Designing an antibody against a DUF86 domain-containing protein

The target is a DUF86 domain-containing protein from Verrucomicrobiota, possibly just one domain of it. The site is an acidic loop and the helices around it.

Target sequence: MKTEAKQRLLDALEACRAVEQFAQGKDFTAYQADEMLRAAVERKLEVIGEAFTKLADAEPELAERFPDFRKIVGLRNRIIHGYDTVDDEIIWDVVENKLPALRRQVEKFLK

The binder is an antibody Fv, with residues numbered sequentially along each of its heavy and light chains.

Starting design: VH: QVQLVQSGAEVKKPGASVKVSCKASGYDITWNRMHWVRQAPGQGLEWMGYILVALNKIEYNQKFKDRVTMTRDTSTSTVYMELSSLRSEDTAVYYCARSLNDYNPLAYWGQGTLVTVSS VL: DVVMTQSPLSLPVTLGQPASISCRSSQSLLSPSGITSLHWFQQRPGQSPRRLIYKASERSSGVPDRFSGSGSGTDFTLKISRVEAEDVGVYYCSQSVQNRLTFGGGTKVEIK

Here is the predicted structure of the unmutated complex.
């Protein structure tokens, strides 16, 4: 594994952990009502998506070992190109049901 | 430009089913809710339900819960609404409509599909 | 379900004059984030509905500025500052709280 690929995975891991910390103790209703939280989560999703985009560019076979990465990159691309065009509930589903598994997969790989 | 193009008019007998399609172009249906709204002749608008495509999350108006099924096929950019056990009072124009989010609903509408239920 | 009540049911208007349509909801449409989930639609004869106003007062793209929405809580108004011939049709208010929509009964606007 190249040093650049390891750094991209470390960037993604840090951002996943940040989102989990931001979302701790919150449900969708709280997320939807808190503009600062939504902005912070969206920013970290951009970081995660960019990290996986760069990983896929540099080492495409390694990126394929993370089965949800294309969905994360796709979501990031929607966020950066248009506010109000991604339903907040989709973002929250990623935070609640996808990012913890992704974080564990990245942690396991980096061991 | 966003377009929603629906399937053509249908004539059905009571007790049959109808499946109306709504094909989207100009955007990716994955990221939004698609709603279905109907309008009986001379009547107002009646919300039937939605599908949030990415999550396959579906909510129906309670009035239709046992007879309506909404599905999607992202490979063809199409959503479907199927209404079963048709009655004469189900004669209506059926619309699909795209919401951007919950405070920006029904921003784009399909052309409508007339479903006529008669003996 | 949230009940939406429109008045009047029929509104004959004179070209060039103002028109006003009232909508009342059975409960407040104000969200915890301060957004009002009240919207207005126009349906011209033989056409699909078209959204005019969302969030009580925001005009949709391409909607002329003679259309304006106002109100808060449970009482809302759509105004047309100068009615034109193409404004004939049925107007509906709607709420979208929790993405479950209900519509008012409609107001038919006709040129007298």

The target's loop runs from Gly82 to Asp87 and leads into a helix bearing Asp88, Glu89, Ile90 and Asp93. Other helical stretches contribute Gln32, Ala33, Arg38, Lys71, Gly74, Leu75 and Arg78. All structures and binding effects here are model predictions, and experiments might show something different. Each trial alters the template, meaning the best design so far, which is initially the starting design.

1. Serine goes in place of heavy Leu52, which rests against target Asp87, Glu89 and Ile90, and phenylalanine in place of heavy Tyr103, which hydrogen-bonds to target Asp84. Does this variant outperform the template at binding? No, it is predicted to underperform badly. Ser52 only grazes Ile90, and Phe103, lacking a hydroxyl, merely brushes target Gln32. Heavy Trp31 loses its backbone hydrogen bond to Asp87, and like charges draw close: heavy Arg98 to target Arg78, and heavy Asp102 to target Asp88. Lost packing and lost hydrogen bonds may both contribute.

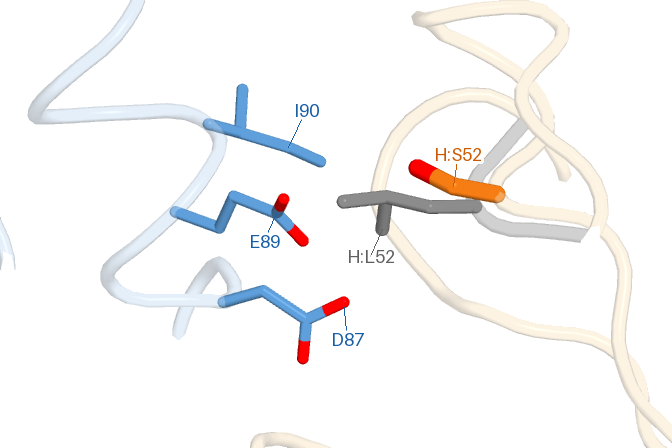
Serine in place of heavy Leu52 beside target Asp87, Glu89 and Ile90, with the old side chain gray, the new one orange and the target's residues blue. These views use one predicted model apiece and draw its polar contacts as dashes; the description keeps to bonds found in a majority of the models.

2. Leucine replaces heavy Thr30, which grazes target Ile90, and tyrosine replaces heavy Trp31, which lies against target Gly74, Leu75, Arg78, Val86 and Ile90. How would you describe the impact on binding? Negligible, the predictions suggest, so the template stays. Leu30 is as peripheral as the threonine. Tyr31 keeps the backbone bond to Asp87 and all the packing except that with Gly74, so either aromatic ring seems able to cover this largely nonpolar patch.

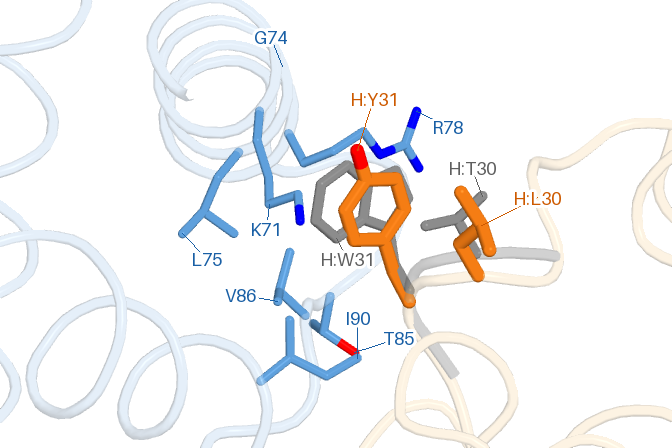
Leucine in place of heavy Thr30 and tyrosine in place of heavy Trp31, with target Gly74, Leu75, Arg78, Val86 and Ile90.

3. Isoleucine takes the place of heavy Ala54, which sits against target Ile90, and tyrosine that of heavy Asp102, which hydrogen-bonds to target Gln32. Does the pair weaken or strengthen the association with the target? It weakens the predicted association. Ile54 still meets Ile90, and heavy Asp28 gains a salt bridge to target Arg78, but Tyr102 leans on Gln32 without bonding to it. Trading that polar link for bulk may be the cost, though this trial cannot separate the substitutions.

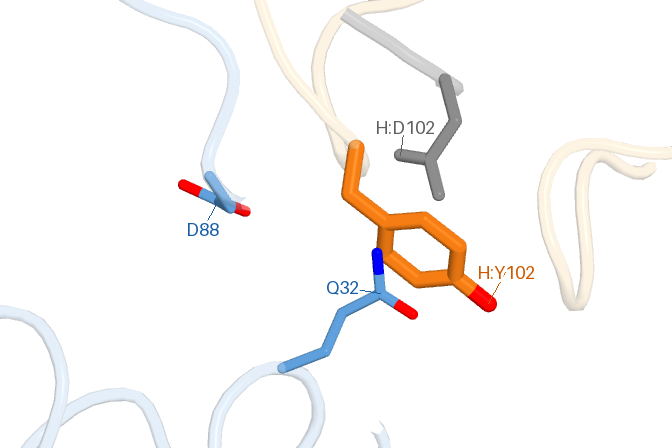
Tyrosine in place of heavy Asp102, near target Gln32 and Asp88.

4. This trial puts tryptophan in place of heavy Arg33, which forms salt bridges with target Asp87 and Glu89, and valine in place of heavy Asn101, which lightly touches target Asp84 and Asp87. Does the variant bind better than the template? No, it is predicted to do far worse, and its placement on the target is too uncertain to read contacts from. Both new side chains are hydrophobic and would face acidic groups. Losing arginine's positive charge is a plausible cause, but the valine may share the blame.

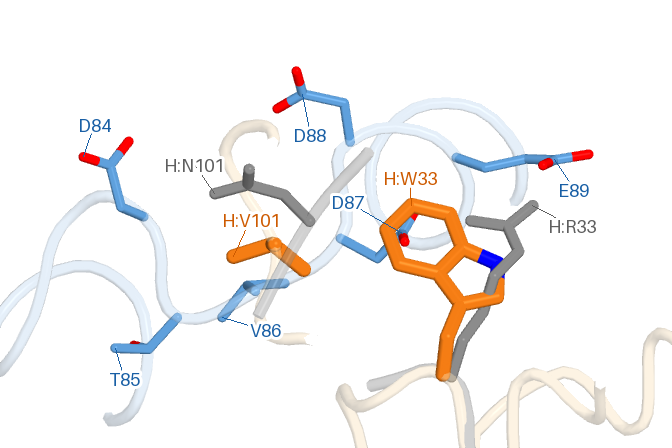
Tryptophan in place of heavy Arg33 and valine in place of heavy Asn101, laid onto the template's pose beside target Asp84 through Glu89.

5. Arginine replaces heavy Leu52, the residue against target Asp87, Glu89 and Ile90, and asparagine replaces heavy Leu100, which skims the target loop from Asp84 to Asp87. What is the impact on binding? Strongly negative in the prediction, with no dependable bound arrangement. Although arginine complements the nearby acids in charge, position 52 may need leucine's compact, nonpolar shape. That would fit the serine result too, but neither trial changes this position alone.

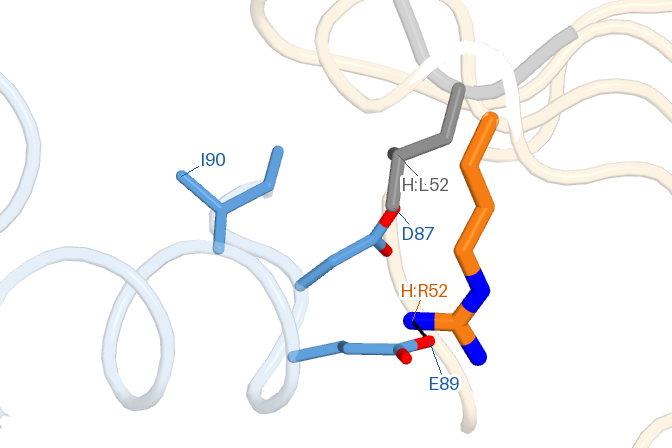
Arginine in place of heavy Leu52, with target Asp87, Glu89 and Ile90.

6. Asparagine goes in place of heavy Leu55, which lies along target Glu89, Ile90 and Asp93, and arginine in place of heavy Lys57, which forms a salt bridge with Glu89. Is the association weakened or strengthened? Weakened, according to the model. Arg57 preserves both the salt bridge and the packing against Glu89, whereas Asn55 retains only a faint touch on Glu89. The loss of leucine's nonpolar surface against the helix is therefore the likelier explanation.

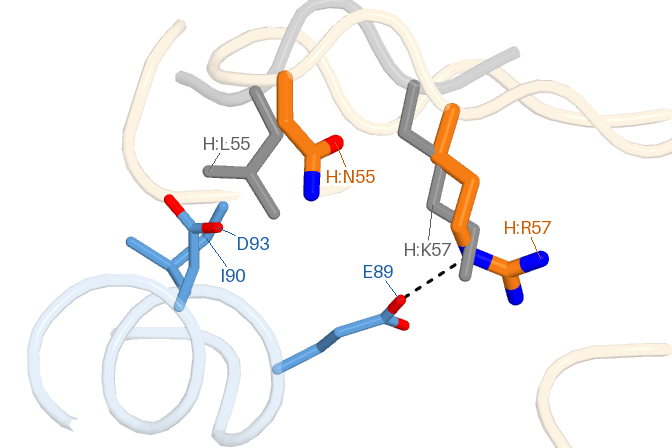
Asparagine in place of heavy Leu55 and arginine in place of heavy Lys57, with target Glu89, Ile90 and Asp93.

7. Tyrosine replaces heavy Leu100, which skims the target loop, and glutamine replaces heavy Asp102, which hydrogen-bonds to target Gln32. Does this variant outperform the template? Yes, it is predicted to bind better, and it becomes the template. Tyr100 settles against target Thr85, while Gln102 keeps the bond to Gln32. Heavy Asn101 now bonds to the backbone of target Val86 and rests on Asp87, and heavy Tyr103 bonds to Gln32. In exchange, heavy Trp31 and Asn32 lose their hydrogen bonds to the loop's backbone. A fuller fit at 100 and one less negative charge near an acidic surface could each help.

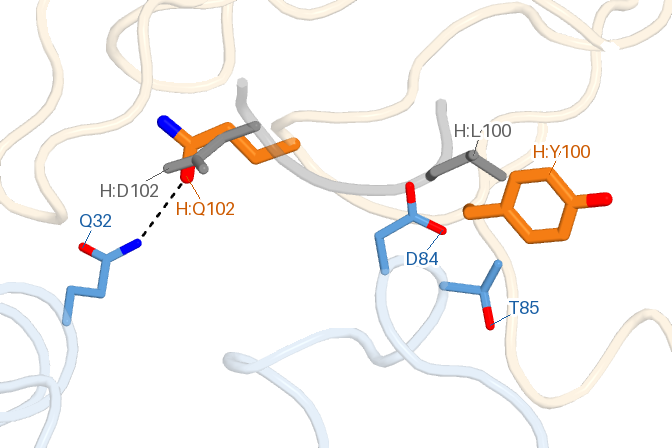
Tyrosine in place of heavy Leu100 and glutamine in place of heavy Asp102, with target Gln32, Asp84 and Thr85.

8. Aspartate takes the place of heavy Leu55, which lies along target Glu89, Ile90 and Asp93, and phenylalanine that of light Tyr54, a framework residue hydrogen-bonded to target Asp84. How would you describe the effect on binding? Very negative, most likely: the model cannot place this variant reliably. Aspartate would remove nonpolar packing, as asparagine did, and also set a negative charge beside two acids. Phenylalanine cannot supply the hydroxyl for Asp84, so either substitution could be responsible.

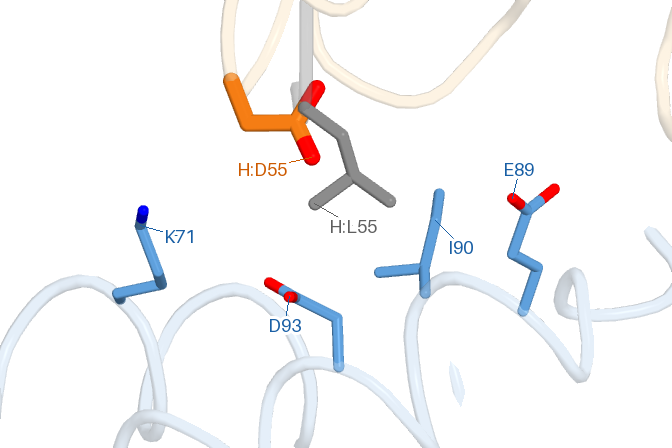
Aspartate in place of heavy Leu55, with target Lys71, Glu89, Ile90 and Asp93.

9. Arginine replaces heavy Tyr100, which rests on target Thr85, and threonine replaces heavy Tyr103, which hydrogen-bonds to target Gln32. Does this weaken or strengthen the association? It is expected to weaken it. Arg100 bonds to the backbone of target Tyr83, but Thr103 makes no lasting contact. Heavy Asn101 loses its hold on target Val86 and Asp87, while the earlier backbone bonds of heavy Trp31 and Asn32 return. The two tyrosines may help seat the heavy chain's third binding loop, CDR-H3.

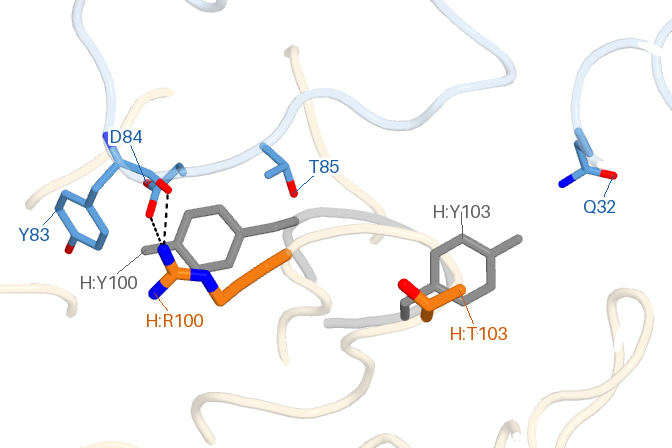
Arginine in place of heavy Tyr100 and threonine in place of heavy Tyr103, with target Gln32, Tyr83, Asp84 and Thr85.

10. Histidine goes in place of heavy Tyr103, the partner of target Gln32, and lysine in place of heavy Asn104, which hydrogen-bonds to the backbone of target Asp84. Does the variant outdo the template at binding? No, the prediction is that it falls short. Neither new residue engages the target consistently. Heavy Asn101 loses its bond to Val86 and its packing on Asp87, and light Lys55 loses a salt bridge to Asp84. Added positive charge apparently does not make up for the disrupted hydrogen bonds.

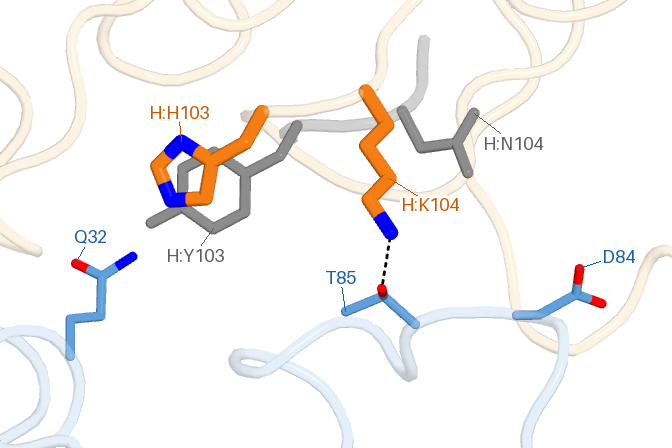
Histidine in place of heavy Tyr103 and lysine in place of heavy Asn104, with target Gln32, Asp84 and Thr85.

11. Leucine replaces heavy Tyr103 and arginine replaces heavy Asn104, whose partners are again target Gln32 and the Asp84 backbone. What is the impact on binding? Strongly negative, by the model's estimate. Arg104 lies against Asp84 and bonds to the backbones of target Tyr83 and Asp84, yet Leu103 finds no stable partner. Heavy Asn101 and light Lys55 suffer the same losses as in trial 10. A long cation at 104 may displace its neighbors, and leucine cannot offer tyrosine's hydrogen bond, but the contacts do not explain why this pair fares so much worse.

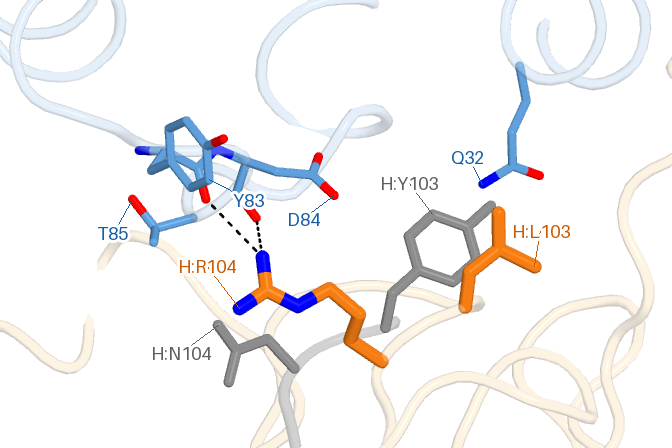
Leucine in place of heavy Tyr103 and arginine in place of heavy Asn104, with target Gln32, Tyr83, Asp84 and Thr85.

12. Tyrosine takes the place of heavy Lys57, salt-bridged to target Glu89, and histidine that of heavy Asn101, which bonds to the backbones of target Asp84 and Val86 and nestles against Val86 and Asp87. Is the association weakened or strengthened? The predicted association is greatly weakened, and no trustworthy complex emerges. Tyrosine cannot form the salt bridge, and histidine's ring may fit poorly where a small amide meets the backbone. Their separate effects are unknown.

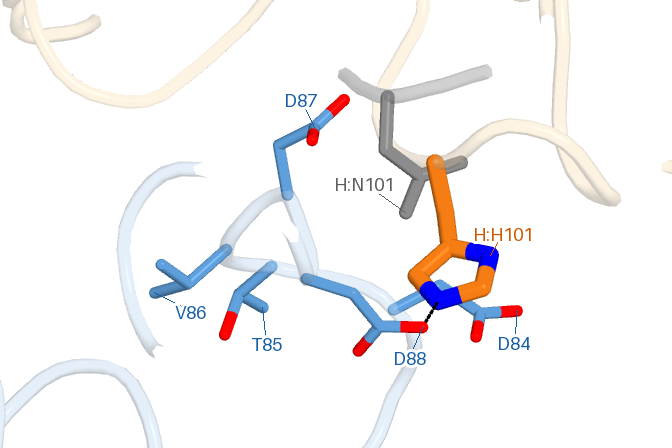
Histidine in place of heavy Asn101, with target Asp84, Thr85, Val86, Asp87 and Asp88.

13. Isoleucine replaces heavy Ala54, next to target Ile90, and glycine replaces heavy Ser99, which has no regular target contact. Does this variant outperform the template? Yes, its computed binding is better, and both substitutions are carried forward. Ile54 reaches target Lys71 as well as Ile90, although heavy Leu55 gives up its own contact with Ile90. The larger side chain may fill space between the helices, while Gly99, still away from the target, may let CDR-H3 bend more easily. Isoleucine also appeared in trial 3, so that setback may have come from Tyr102 or the different template.

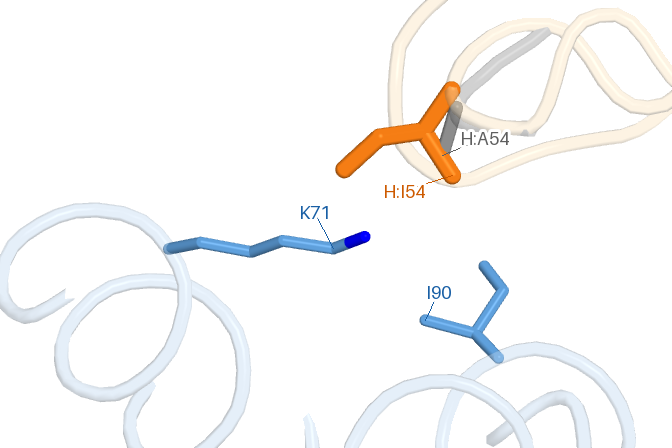
Isoleucine in place of heavy Ala54, with target Lys71 and Ile90.

14. Asparagine goes in place of light Ser33, which brushes target Gln32, Ala33 and Arg38, and aspartate in place of light Ser60, which has no consistent target contact. How would you describe the impact on binding? Negligible, most likely, and the template is unchanged. Asn33 only grazes Gln32 and Arg38, and Asp60 finds no partner. Both positions seem too peripheral for these substitutions to matter much.

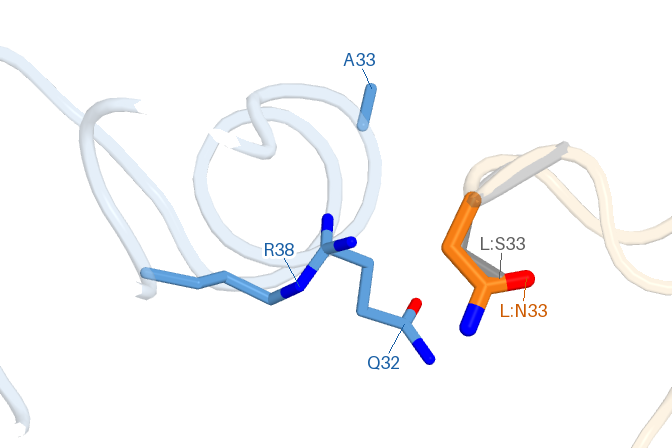
Asparagine in place of light Ser33, with target Gln32, Ala33 and Arg38.

15. Aspartate replaces heavy Ala107, which has no lasting target contact, and asparagine again replaces light Ser33, at the fringe by target Gln32, Ala33 and Arg38. Does the pair weaken or strengthen the association? It strengthens the predicted association, and the variant becomes the template. Asp107 hydrogen-bonds to target Tyr83, and heavy Tyr100 shifts from Thr85 onto Tyr83 and Asp84. Heavy Asn101 trades its bonds to the Asp84 and Val86 backbones for one to the Asp84 side chain. Asn33 remains marginal, as in trial 14, so Asp107 is the likelier contributor, though it is never tested alone. A carboxylate is a good acceptor for a tyrosine hydroxyl.

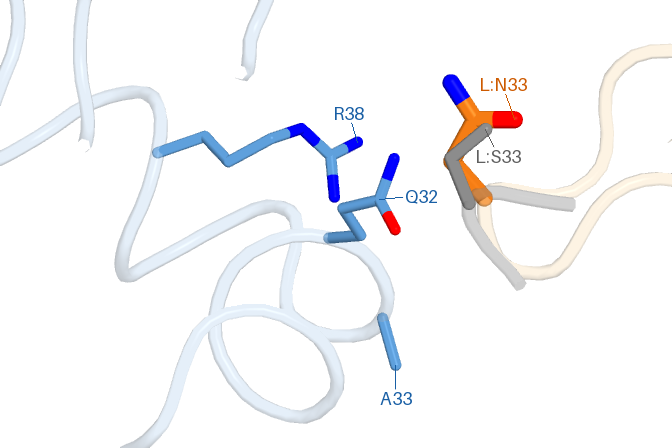
Asparagine in place of light Ser33, near target Gln32, Ala33 and Arg38.

The design from trial 15 is the best overall. It carries heavy Ile54, Gly99, Tyr100, Gln102 and Asp107 with light Asn33, and it is predicted to bind far better than the starting design, through a confidently modelled interface.

Final design: VH: QVQLVQSGAEVKKPGASVKVSCKASGYDITWNRMHWVRQAPGQGLEWMGYILVILNKIEYNQKFKDRVTMTRDTSTSTVYMELSSLRSEDTAVYYCARGYNQYNPLDYWGQGTLVTVSS VL: DVVMTQSPLSLPVTLGQPASISCRSSQSLLSPNGITSLHWFQQRPGQSPRRLIYKASERSSGVPDRFSGSGSGTDFTLKISRVEAEDVGVYYCSQSVQNRLTFGGGTKVEIK

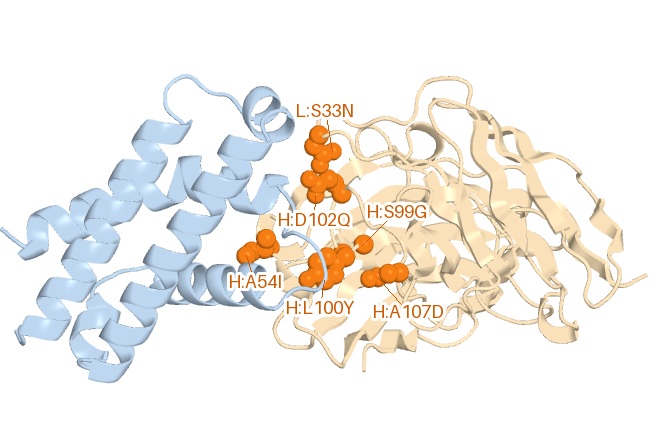
The whole final complex, with the target pale blue, the binder pale orange and the side chains that differ from the start as orange spheres.

What does this target want from a binder? On its helices, the predictions favor nonpolar cover: an aromatic ring at heavy 31 against target Leu75, Arg78 and Ile90, with leucines at heavy 52 and 55 and isoleucine at heavy 54 around target Glu89 and Ile90. They also favor well-placed positive charges, with heavy Arg33 pairing with target Asp87 and Glu89, heavy Lys57 with Glu89, and light Lys55 with Asp84.

Along the target's loop, the predictions favor tyrosines and neutral amides. In the final model, heavy Tyr100, Asn101 and Asn104 hydrogen-bond to the stretch from target Tyr83 to Thr85, while heavy Gln102 and Tyr103 bond to target Asp88 rather than Gln32. Heavy Asp107 adds an acceptor for Tyr83.

Since every substitution is tested in a pair, the cautions are inferences. The predictions argue against polar or charged residues at heavy 52 and 55, aromatics in place of the cations at heavy 33 and 57, and giving up heavy Asn101 or Tyr103. They also discourage adding long cations at heavy 100 or 104 simply because the target is acidic.